Recognition of Deferribacter acylphosphatase by a nanobody

A phenylalanine projects from a helix of the target, the acylphosphatase of Deferribacter, with aliphatic side chains, a tyrosine and several carboxylates nearby. The binder, a nanobody (VHH), covers this patch with its three CDR loops and part of its framework. All structures here are computed, so every effect on binding is a prediction rather than a measurement.

Target sequence: MYKRLHAVVFGKVQGVGYRAFIYDKALSLGLKGFVKNLPDGTVEIEAEGDEIYLFQLLDKAKKGTPLTNVTNVDFKIYDDLKGYTTFKIAY

Starting nanobody: QVQLQESGGGLVQAGGSLRLSCAASGTTISYYFTGWYRQAPGKEREFVATILNTGSTFYADSVKGRFTISRDNAKNTVYLQMNSLKPEDTAVYYCAVAGKVRRRPGSSTRYWGQGTQVTVSS

Predicted structure:
Amino acid sequence: MYKRLHAVVFGKVQGVGYRAFIYDKALSLGLKGFVKNLPDGTVEIEAEGDEIYLFQLLDKAKKGTPLTNVTNVDFKIYDDLKGYTTFKIAY
Amino acid sequence: QVQLQESGGGLVQAGGSLRLSCAASGTTISYYFTGWYRQAPGKEREFVATILNTGSTFYADSVKGRFTISRDNAKNTVYLQMNSLKPEDTAVYYCAVAGKVRRRPGSSTRYWGQGTQVTVSS
């Protein structure tokens, strides 16, 4: 089922390659949307695609990489789509 | 041939508990995605809970803190423990397993059970 995920990632997640990591995973999962640093030090992820791949992206987002330290991920799944056609690192 | 059989539904008073089971054959429940969905009369099917092949669990906001998903790989069975049930939880509950379609990124192959009715009276 095609859905929209919105998530905010907390922890040591900026300046450590985290957005590039999310970008690569989202592309491999066929997801559309963006990943973006927020001014409060968190990372915002928005992704559209099949729910099973949205949850796989969330799992990767929680785990991160050895250079990151994810302490929490807040997320919601929505039925309304914004219609992304690509996945981008946003600024 | 993949078959999923839900059980454990029934009628329960508000505040009560039920434990749903989904026994799988023809596939391994730890493959990629195993989860529970529900559908109330006149509404679209909605996500309830999932357990991934990594063991990670995720829950819809409406059930967090009340429902727990688990699995027993030896019995090829996934469970949903439902506590503090509310009339709003009344629905047919479906077990699902899903895997990715190898040649179509972003697509999945899904298998559904027949469903089990849960009715929560006030």

Numbering runs sequentially along each chain and follows no antibody scheme. At the outset, the phenylalanine, target Phe55, lies against binder Phe33, Phe47, Thr50, Leu52 and Phe58. CDR2 also meets target Asp59, while CDR3 reaches target Asp50 and Tyr53. Each step mutates the parent sequence, meaning the best design so far, and is judged against it.

1. R110W replaces Arg110 of CDR3, which forms a salt bridge with target Asp50. Carrying this mutation, the binder is predicted to attach more firmly, and it becomes the parent sequence. Trp110 hydrogen-bonds to target Asp50 and rests against Glu51. The indole probably succeeds by keeping a donor for the carboxylate while adding a broad packing surface.

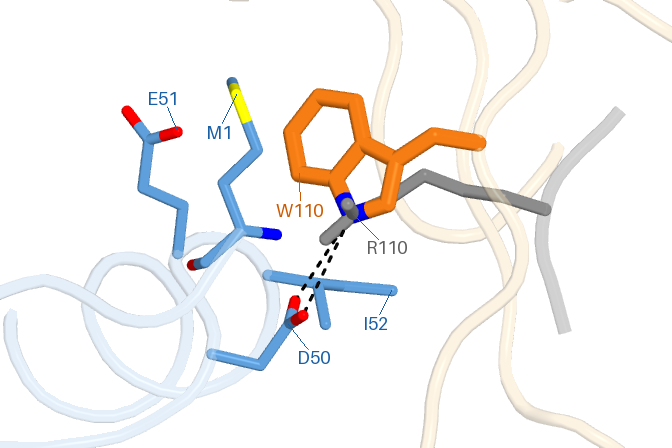
R110W is shown with the old side chain in gray, the new one in orange, and target Met1, Asp50, Glu51 and Ile52 in blue. Dashes in these pictures mark polar contacts in a single prediction; the text follows the consensus of the predictions, so the two can differ.

2. T54N in CDR2 comes with G99R and S107V in CDR3. Thr54 hydrogen-bonds to target Asp59, Gly99 grazes target Ile52, and Ser107 makes a backbone hydrogen bond to target Tyr53. The combination seems to help predicted binding, and all three mutations enter the parent sequence. Each new residue repeats its predecessor's contact, while binder Trp110 gains packing against target Asp50 and binder Tyr32 loses it against target Ile52. A small resettling may be responsible, but no single mutation can be credited.

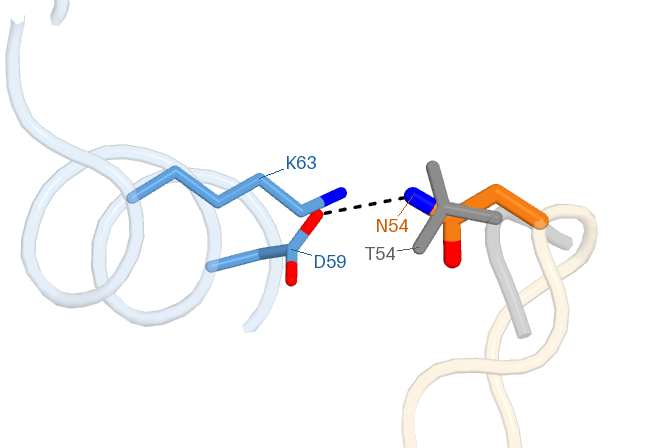
T54N is shown beside target Asp59 and Lys63.

3. S56V in CDR2 accompanies R99K and S108T in CDR3. Ser56 and Ser108 hydrogen-bond to target Asp59 and Asp50 respectively, and Arg99 only brushes target Ile52. The modeled change is probably neutral, and the parent sequence stands. Val56 trades its hydrogen bond for packing, Lys99 has no lasting contact, and Thr108 keeps its bond while leaning on target Asp50, Ile52 and Tyr53. Gains and losses may cancel.

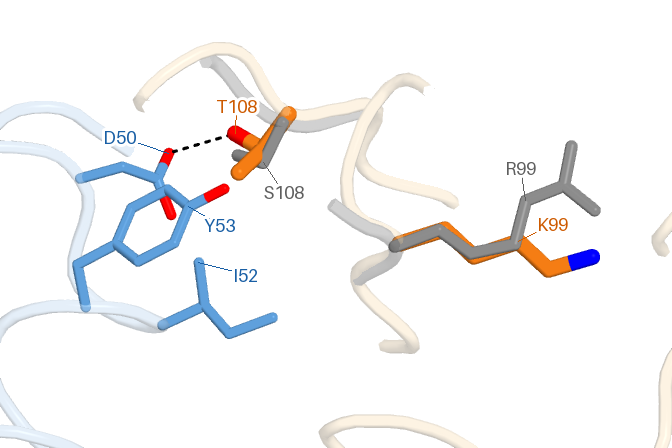
S108T and R99K are shown with target Asp50, Ile52 and Tyr53.

4. F33S in CDR1 is combined with K100S and S108A in CDR3. Phe33 lies against target Ile52 and Phe55, Lys100 contacts target Tyr53 and hydrogen-bonds to Gln56, and Ser108 bonds to target Asp50. Under these mutations, computed affinity hardly moves, and none is retained. Ser33 keeps only target Ile52, Ser100 keeps only target Tyr53, and Ala108 packs against target Asp50. Either the lost contacts matter little or one mutation compensates for another.

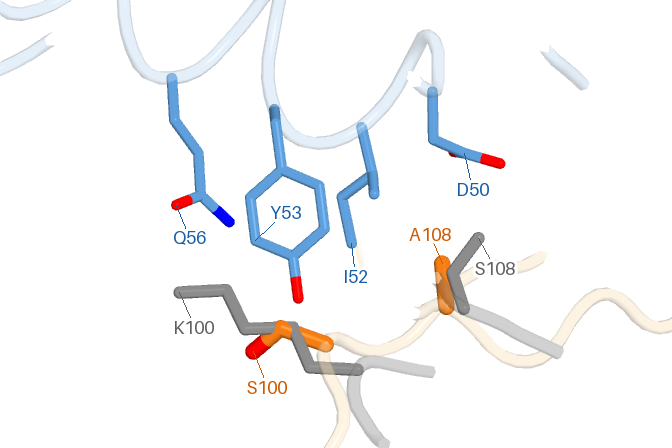
K100S and S108A are shown with target Asp50, Ile52, Tyr53 and Gln56.

5. L52R alters CDR2, where Leu52 lies across target Phe55 and Asp59. With arginine here, the binder is expected to attach far less firmly, and the mutation is dropped. Arg52 touches target Phe55 and Gln56 but forms no salt bridge with Asp59. A long, charged side chain apparently substitutes poorly for compact hydrocarbon against this helix.

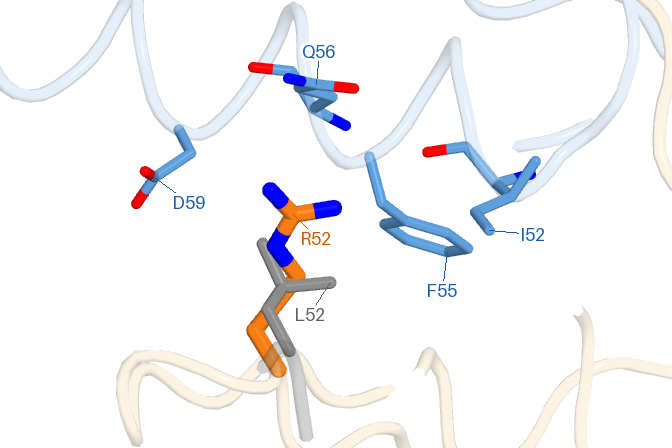
L52R is shown with target Ile52, Phe55, Gln56 and Asp59.

6. F58D in CDR2 joins P105R and V107I in CDR3. Phe58 contacts target Phe55, Leu58, Asp59 and Phe75; Pro105 skims target Ser28, Leu29 and Gly30; and Val107 holds the backbone hydrogen bond to target Tyr53. The set seems to hurt predicted binding severely and is discarded. The variant cannot be placed reliably on the target, so its contacts are unknown. A carboxylate among hydrophobic groups and near target Asp59 is a plausible cause, though the mutations are not separated.

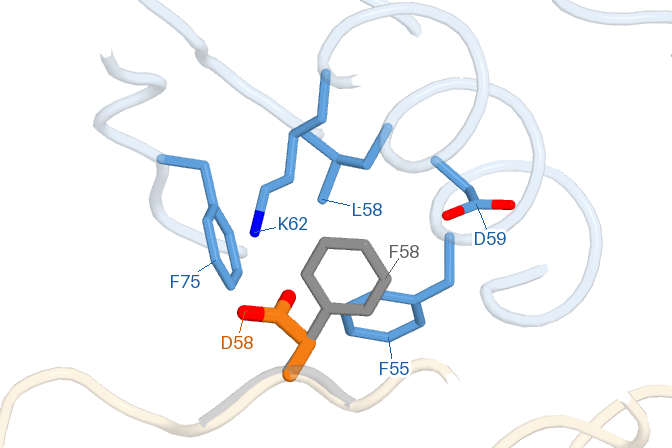
F58D is laid onto the earlier design's pose, with target Phe55, Leu58, Asp59, Lys62 and Phe75.

7. L52Y puts tyrosine in place of the CDR2 leucine that meets target Phe55 and Asp59. The prediction marks this as a much worse binder, and the parent sequence keeps leucine. Tyr52 loses both contacts and instead packs against and hydrogen-bonds to target Gln56. The ring may be too bulky for the space that leucine fills, and the new bond does not appear to compensate.

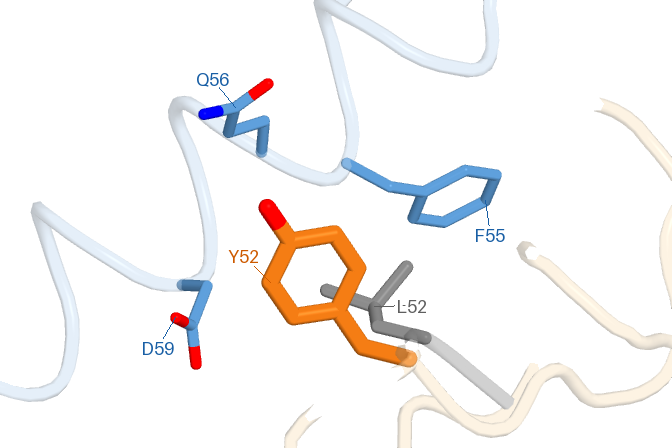
L52Y is shown with target Phe55, Gln56 and Asp59.

8. V107T introduces a hydroxyl at Val107 of CDR3, which has a backbone hydrogen bond to target Tyr53. Under V107T, predicted affinity stays about level, and valine remains. Thr107 makes only glancing contact with the tyrosine, while binder Ser108 gains packing against target Ile52 and binder Trp110 loses it against target Asp50. The loop seems able to exchange these contacts at little cost.

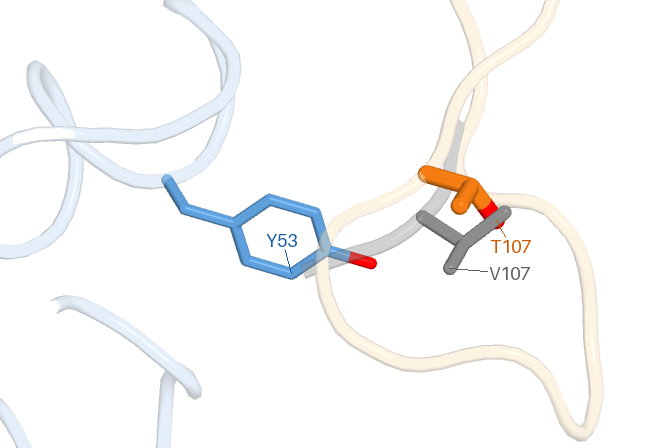
V107T is shown beside target Tyr53.

9. V107I enlarges the same valine, the backbone partner of target Tyr53, by one carbon. Carrying it, the binder is expected to attach about as firmly, so the parent sequence is unchanged. Ile107 also merely brushes the tyrosine. Taken with the threonine variant, this suggests that the backbone bond contributes little.

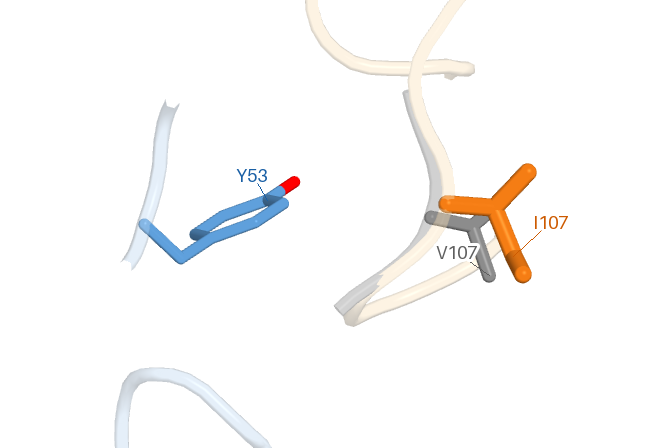
V107I is shown beside target Tyr53.

10. S108A, now alone, removes the CDR3 hydroxyl that hydrogen-bonds to target Asp50. The change seems to help modeled binding and joins the parent sequence. Ala108 packs against the same aspartate. The serine's bond may not repay the cost of stripping water from its hydroxyl, a reading consistent with the lack of gain in step 3, where threonine keeps that bond. In step 4, the accompanying mutations may mask alanine's benefit.

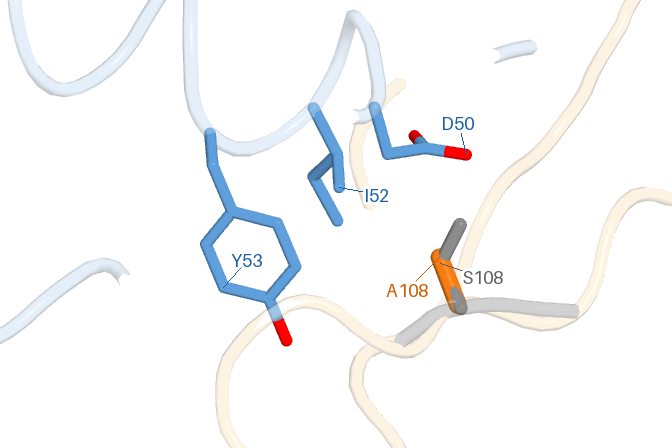
S108A is shown with target Asp50, Ile52 and Tyr53.

11. S56N places an amide at Ser56 of CDR2, a hydrogen-bond partner of target Asp59. The computed change is probably neutral, and serine stays. Asn56 preserves the bond and adds packing against the aspartate. Since valine also appears here in a neutral variant, the position looks permissive.

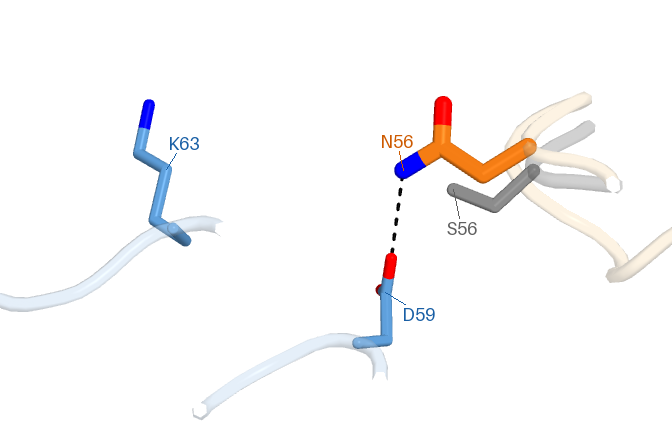
S56N is shown with target Asp59 and Lys63.

12. V101I extends Val101 of CDR3, which scarcely reaches target Tyr53. Under V101I, expected affinity is essentially unmoved, and the mutation is not kept. Ile101 has no persistent contact with the target, so the added carbon presumably finds nothing to cover.

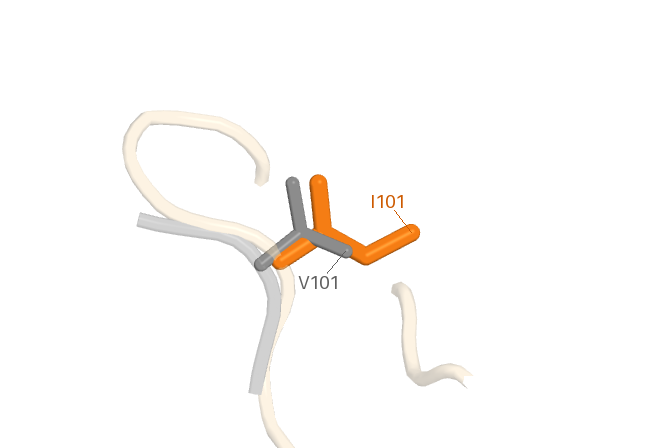
V101I is shown with no target residue near enough to be drawn.

13. N54D and Y59R in CDR2 come with G106A in CDR3. Asn54 hydrogen-bonds to target Asp59, Tyr59 grazes target Phe75, and Gly106 lightly touches target Leu29, Gly30, Asp50 and Tyr53. Carrying all three, the binder is predicted to attach less firmly, and the set is dropped. Asp54 forms a salt bridge with target Lys63 but sits close to target Asp59, while Arg59 and Ala106 remain marginal. Repulsion between the carboxylates may outweigh the bridge, although the other mutations could contribute.

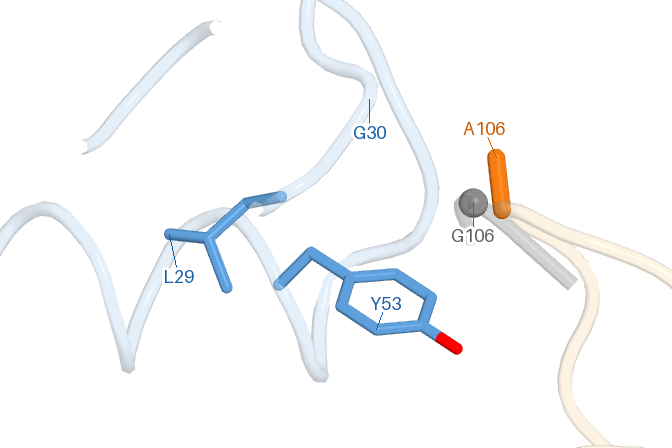
G106A is shown with target Leu29, Gly30 and Tyr53.

14. F33I substitutes a branched chain for the CDR1 ring that rests on target Ile52 and Phe55. The change seems to hurt computed binding, and phenylalanine stays. Ile33 reaches only target Ile52, so lost aromatic contact is the likely reason. Serine loses the same contact in step 4, where S108A may offset the penalty.

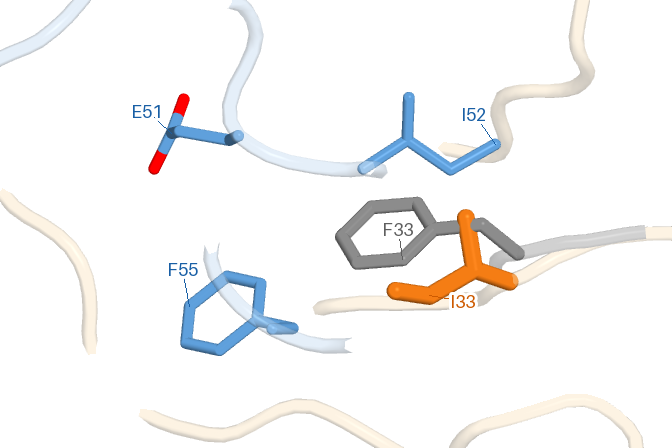
F33I is shown with target Glu51, Ile52 and Phe55.

15. F58L in CDR2 accompanies R99L and V101N in CDR3. Phe58 spans target Phe55, Leu58, Asp59 and Phe75, whereas Arg99 and Val101 just brush target Ile52 and Tyr53 respectively. The variant is modeled as a far worse binder and is set aside. The binder's new Leu58 touches only target Phe55 and Lys62, and Leu99 and Asn101 make no stable contact. CDR3 loses its hydrogen bonds to target Gln56 and Tyr53, and its Ala108 shifts from target Asp50 to Ile52. Binder Ser56 gains a bond to target Lys63, while binder Asp61 approaches the like charge of target Asp74. Losing the ring may unsettle the whole interface, but its share is not isolated.

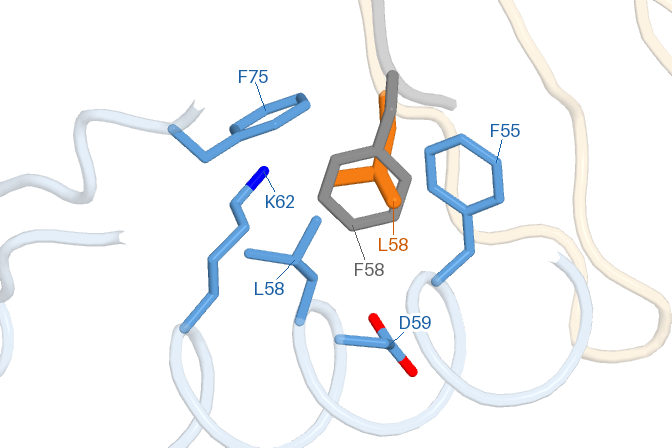
F58L is shown with target Phe55, Leu58, Asp59, Lys62 and Phe75.

16. L52Y and F58I in CDR2 are combined with A98G in CDR3. Leu52 and Phe58 both lie against target Phe55 and Asp59, and Ala98 skims target Ile52. Under these mutations, predicted affinity falls steeply, and none is kept. Ile58 retains the ring's partners, Gly98 stays marginal, and Tyr52 touches target Asp59 and hydrogen-bonds to the target backbone at Phe55 and Gln56. Binder Glu44, Thr57 and Trp110 gain contacts, but binder Thr50 leaves target Phe55 and binder Asn54 loses its bond to target Asp59. Given step 7, L52Y could account for the decline, leaving the effect of F58I uncertain.

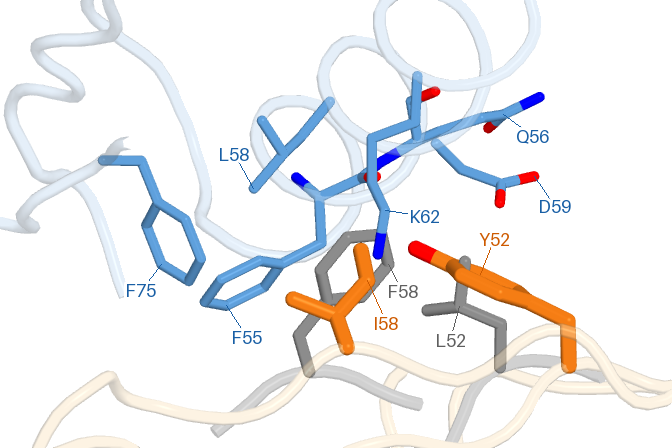
F58I and L52Y are shown with target Phe55, Gln56, Leu58, Asp59, Lys62 and Phe75.

17. L52K exchanges the CDR2 leucine lying on target Phe55 and Asp59 for lysine. Carrying it, the binder is expected to attach much less firmly, and leucine is retained. Lys52 forms a salt bridge with target Asp59 and touches Gln56 but leaves Phe55, while binder Phe58 gains contact with target Lys62. As with arginine and tyrosine, a longer, more polar side chain strays toward target Gln56, and even an ion pair apparently cannot replace leucine's fit.

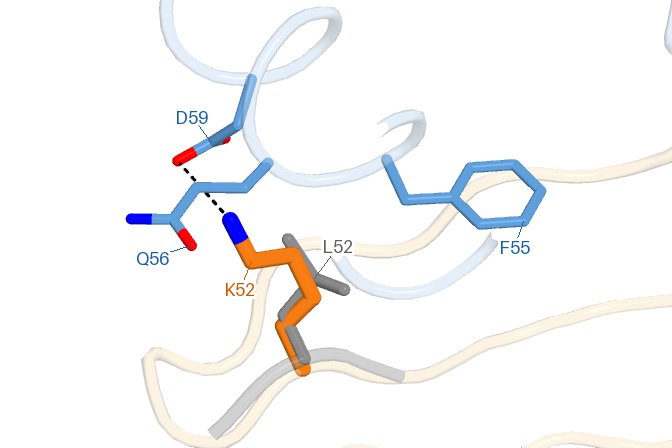
L52K is shown with target Phe55, Gln56 and Asp59.

18. L52D, F58A and Y59K all fall in CDR2. Leu52 and Phe58 share target Phe55 and Asp59, the ring also reaches target Leu58 and Phe75, and binder Tyr59 grazes the latter. The set seems to hurt predicted binding greatly and is not adopted. Asp52 faces the like charge of target Asp59, which loses its bond to binder Asn54. Ala58 keeps only target Phe55, and Lys59 remains peripheral. Repulsion and lost hydrophobic cover probably act together.

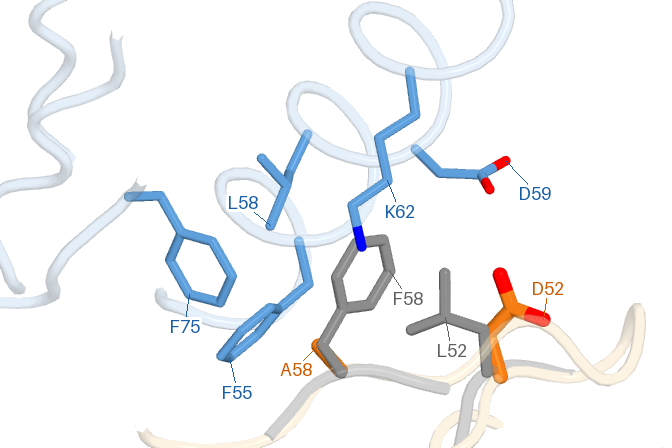
F58A and L52D are shown with target Phe55, Leu58, Asp59, Lys62 and Phe75.

The best design is the parent sequence established in step 10, carrying T54N, G99R, S107V, S108A and R110W. It is predicted to bind far better than the starting nanobody, and its interface is modeled with confidence.

Final nanobody: QVQLQESGGGLVQAGGSLRLSCAASGTTISYYFTGWYRQAPGKEREFVATILNNGSTFYADSVKGRFTISRDNAKNTVYLQMNSLKPEDTAVYYCAVARKVRRRPGVATWYWGQGTQVTVSS

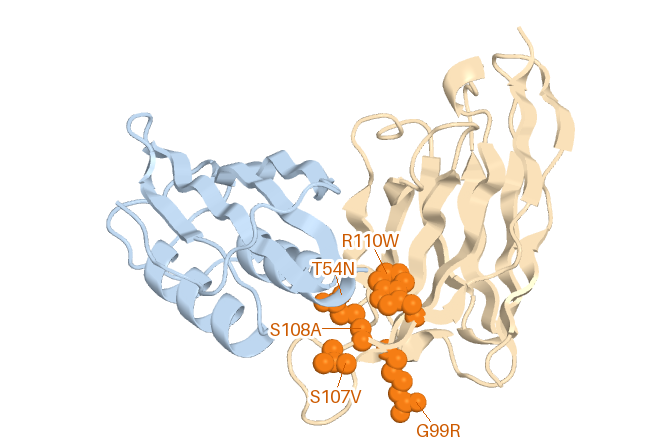
The final complex shows the target in pale blue and the binder in pale orange, with side chains that differ from the start as orange spheres.

The predictions favor a close hydrophobic enclosure for target Phe55: phenylalanine at binder position 33, leucine at 52 and, on the evidence of combined mutations only, phenylalanine at 58. Binder Phe47 and Thr50 complete the enclosure, and binder Tyr37 bonds to target Glu51, though these are untested. Beside target Asp50 and Glu51, the favored residues are tryptophan at binder position 110 and alanine at 108. An uncharged hydrogen-bond donor at binder position 54 appears to suit target Asp59, while binder positions 56, 101 and 107 tolerate conservative changes. The predictions argue against charged or bulky residues at binder position 52, smaller side chains at 33 and 58, and probably carboxylates near target Asp59. Neither new salt bridge from CDR2 rescues its variant's predicted affinity, so keeping the packing around target Phe55 takes priority over pairing nearby charges.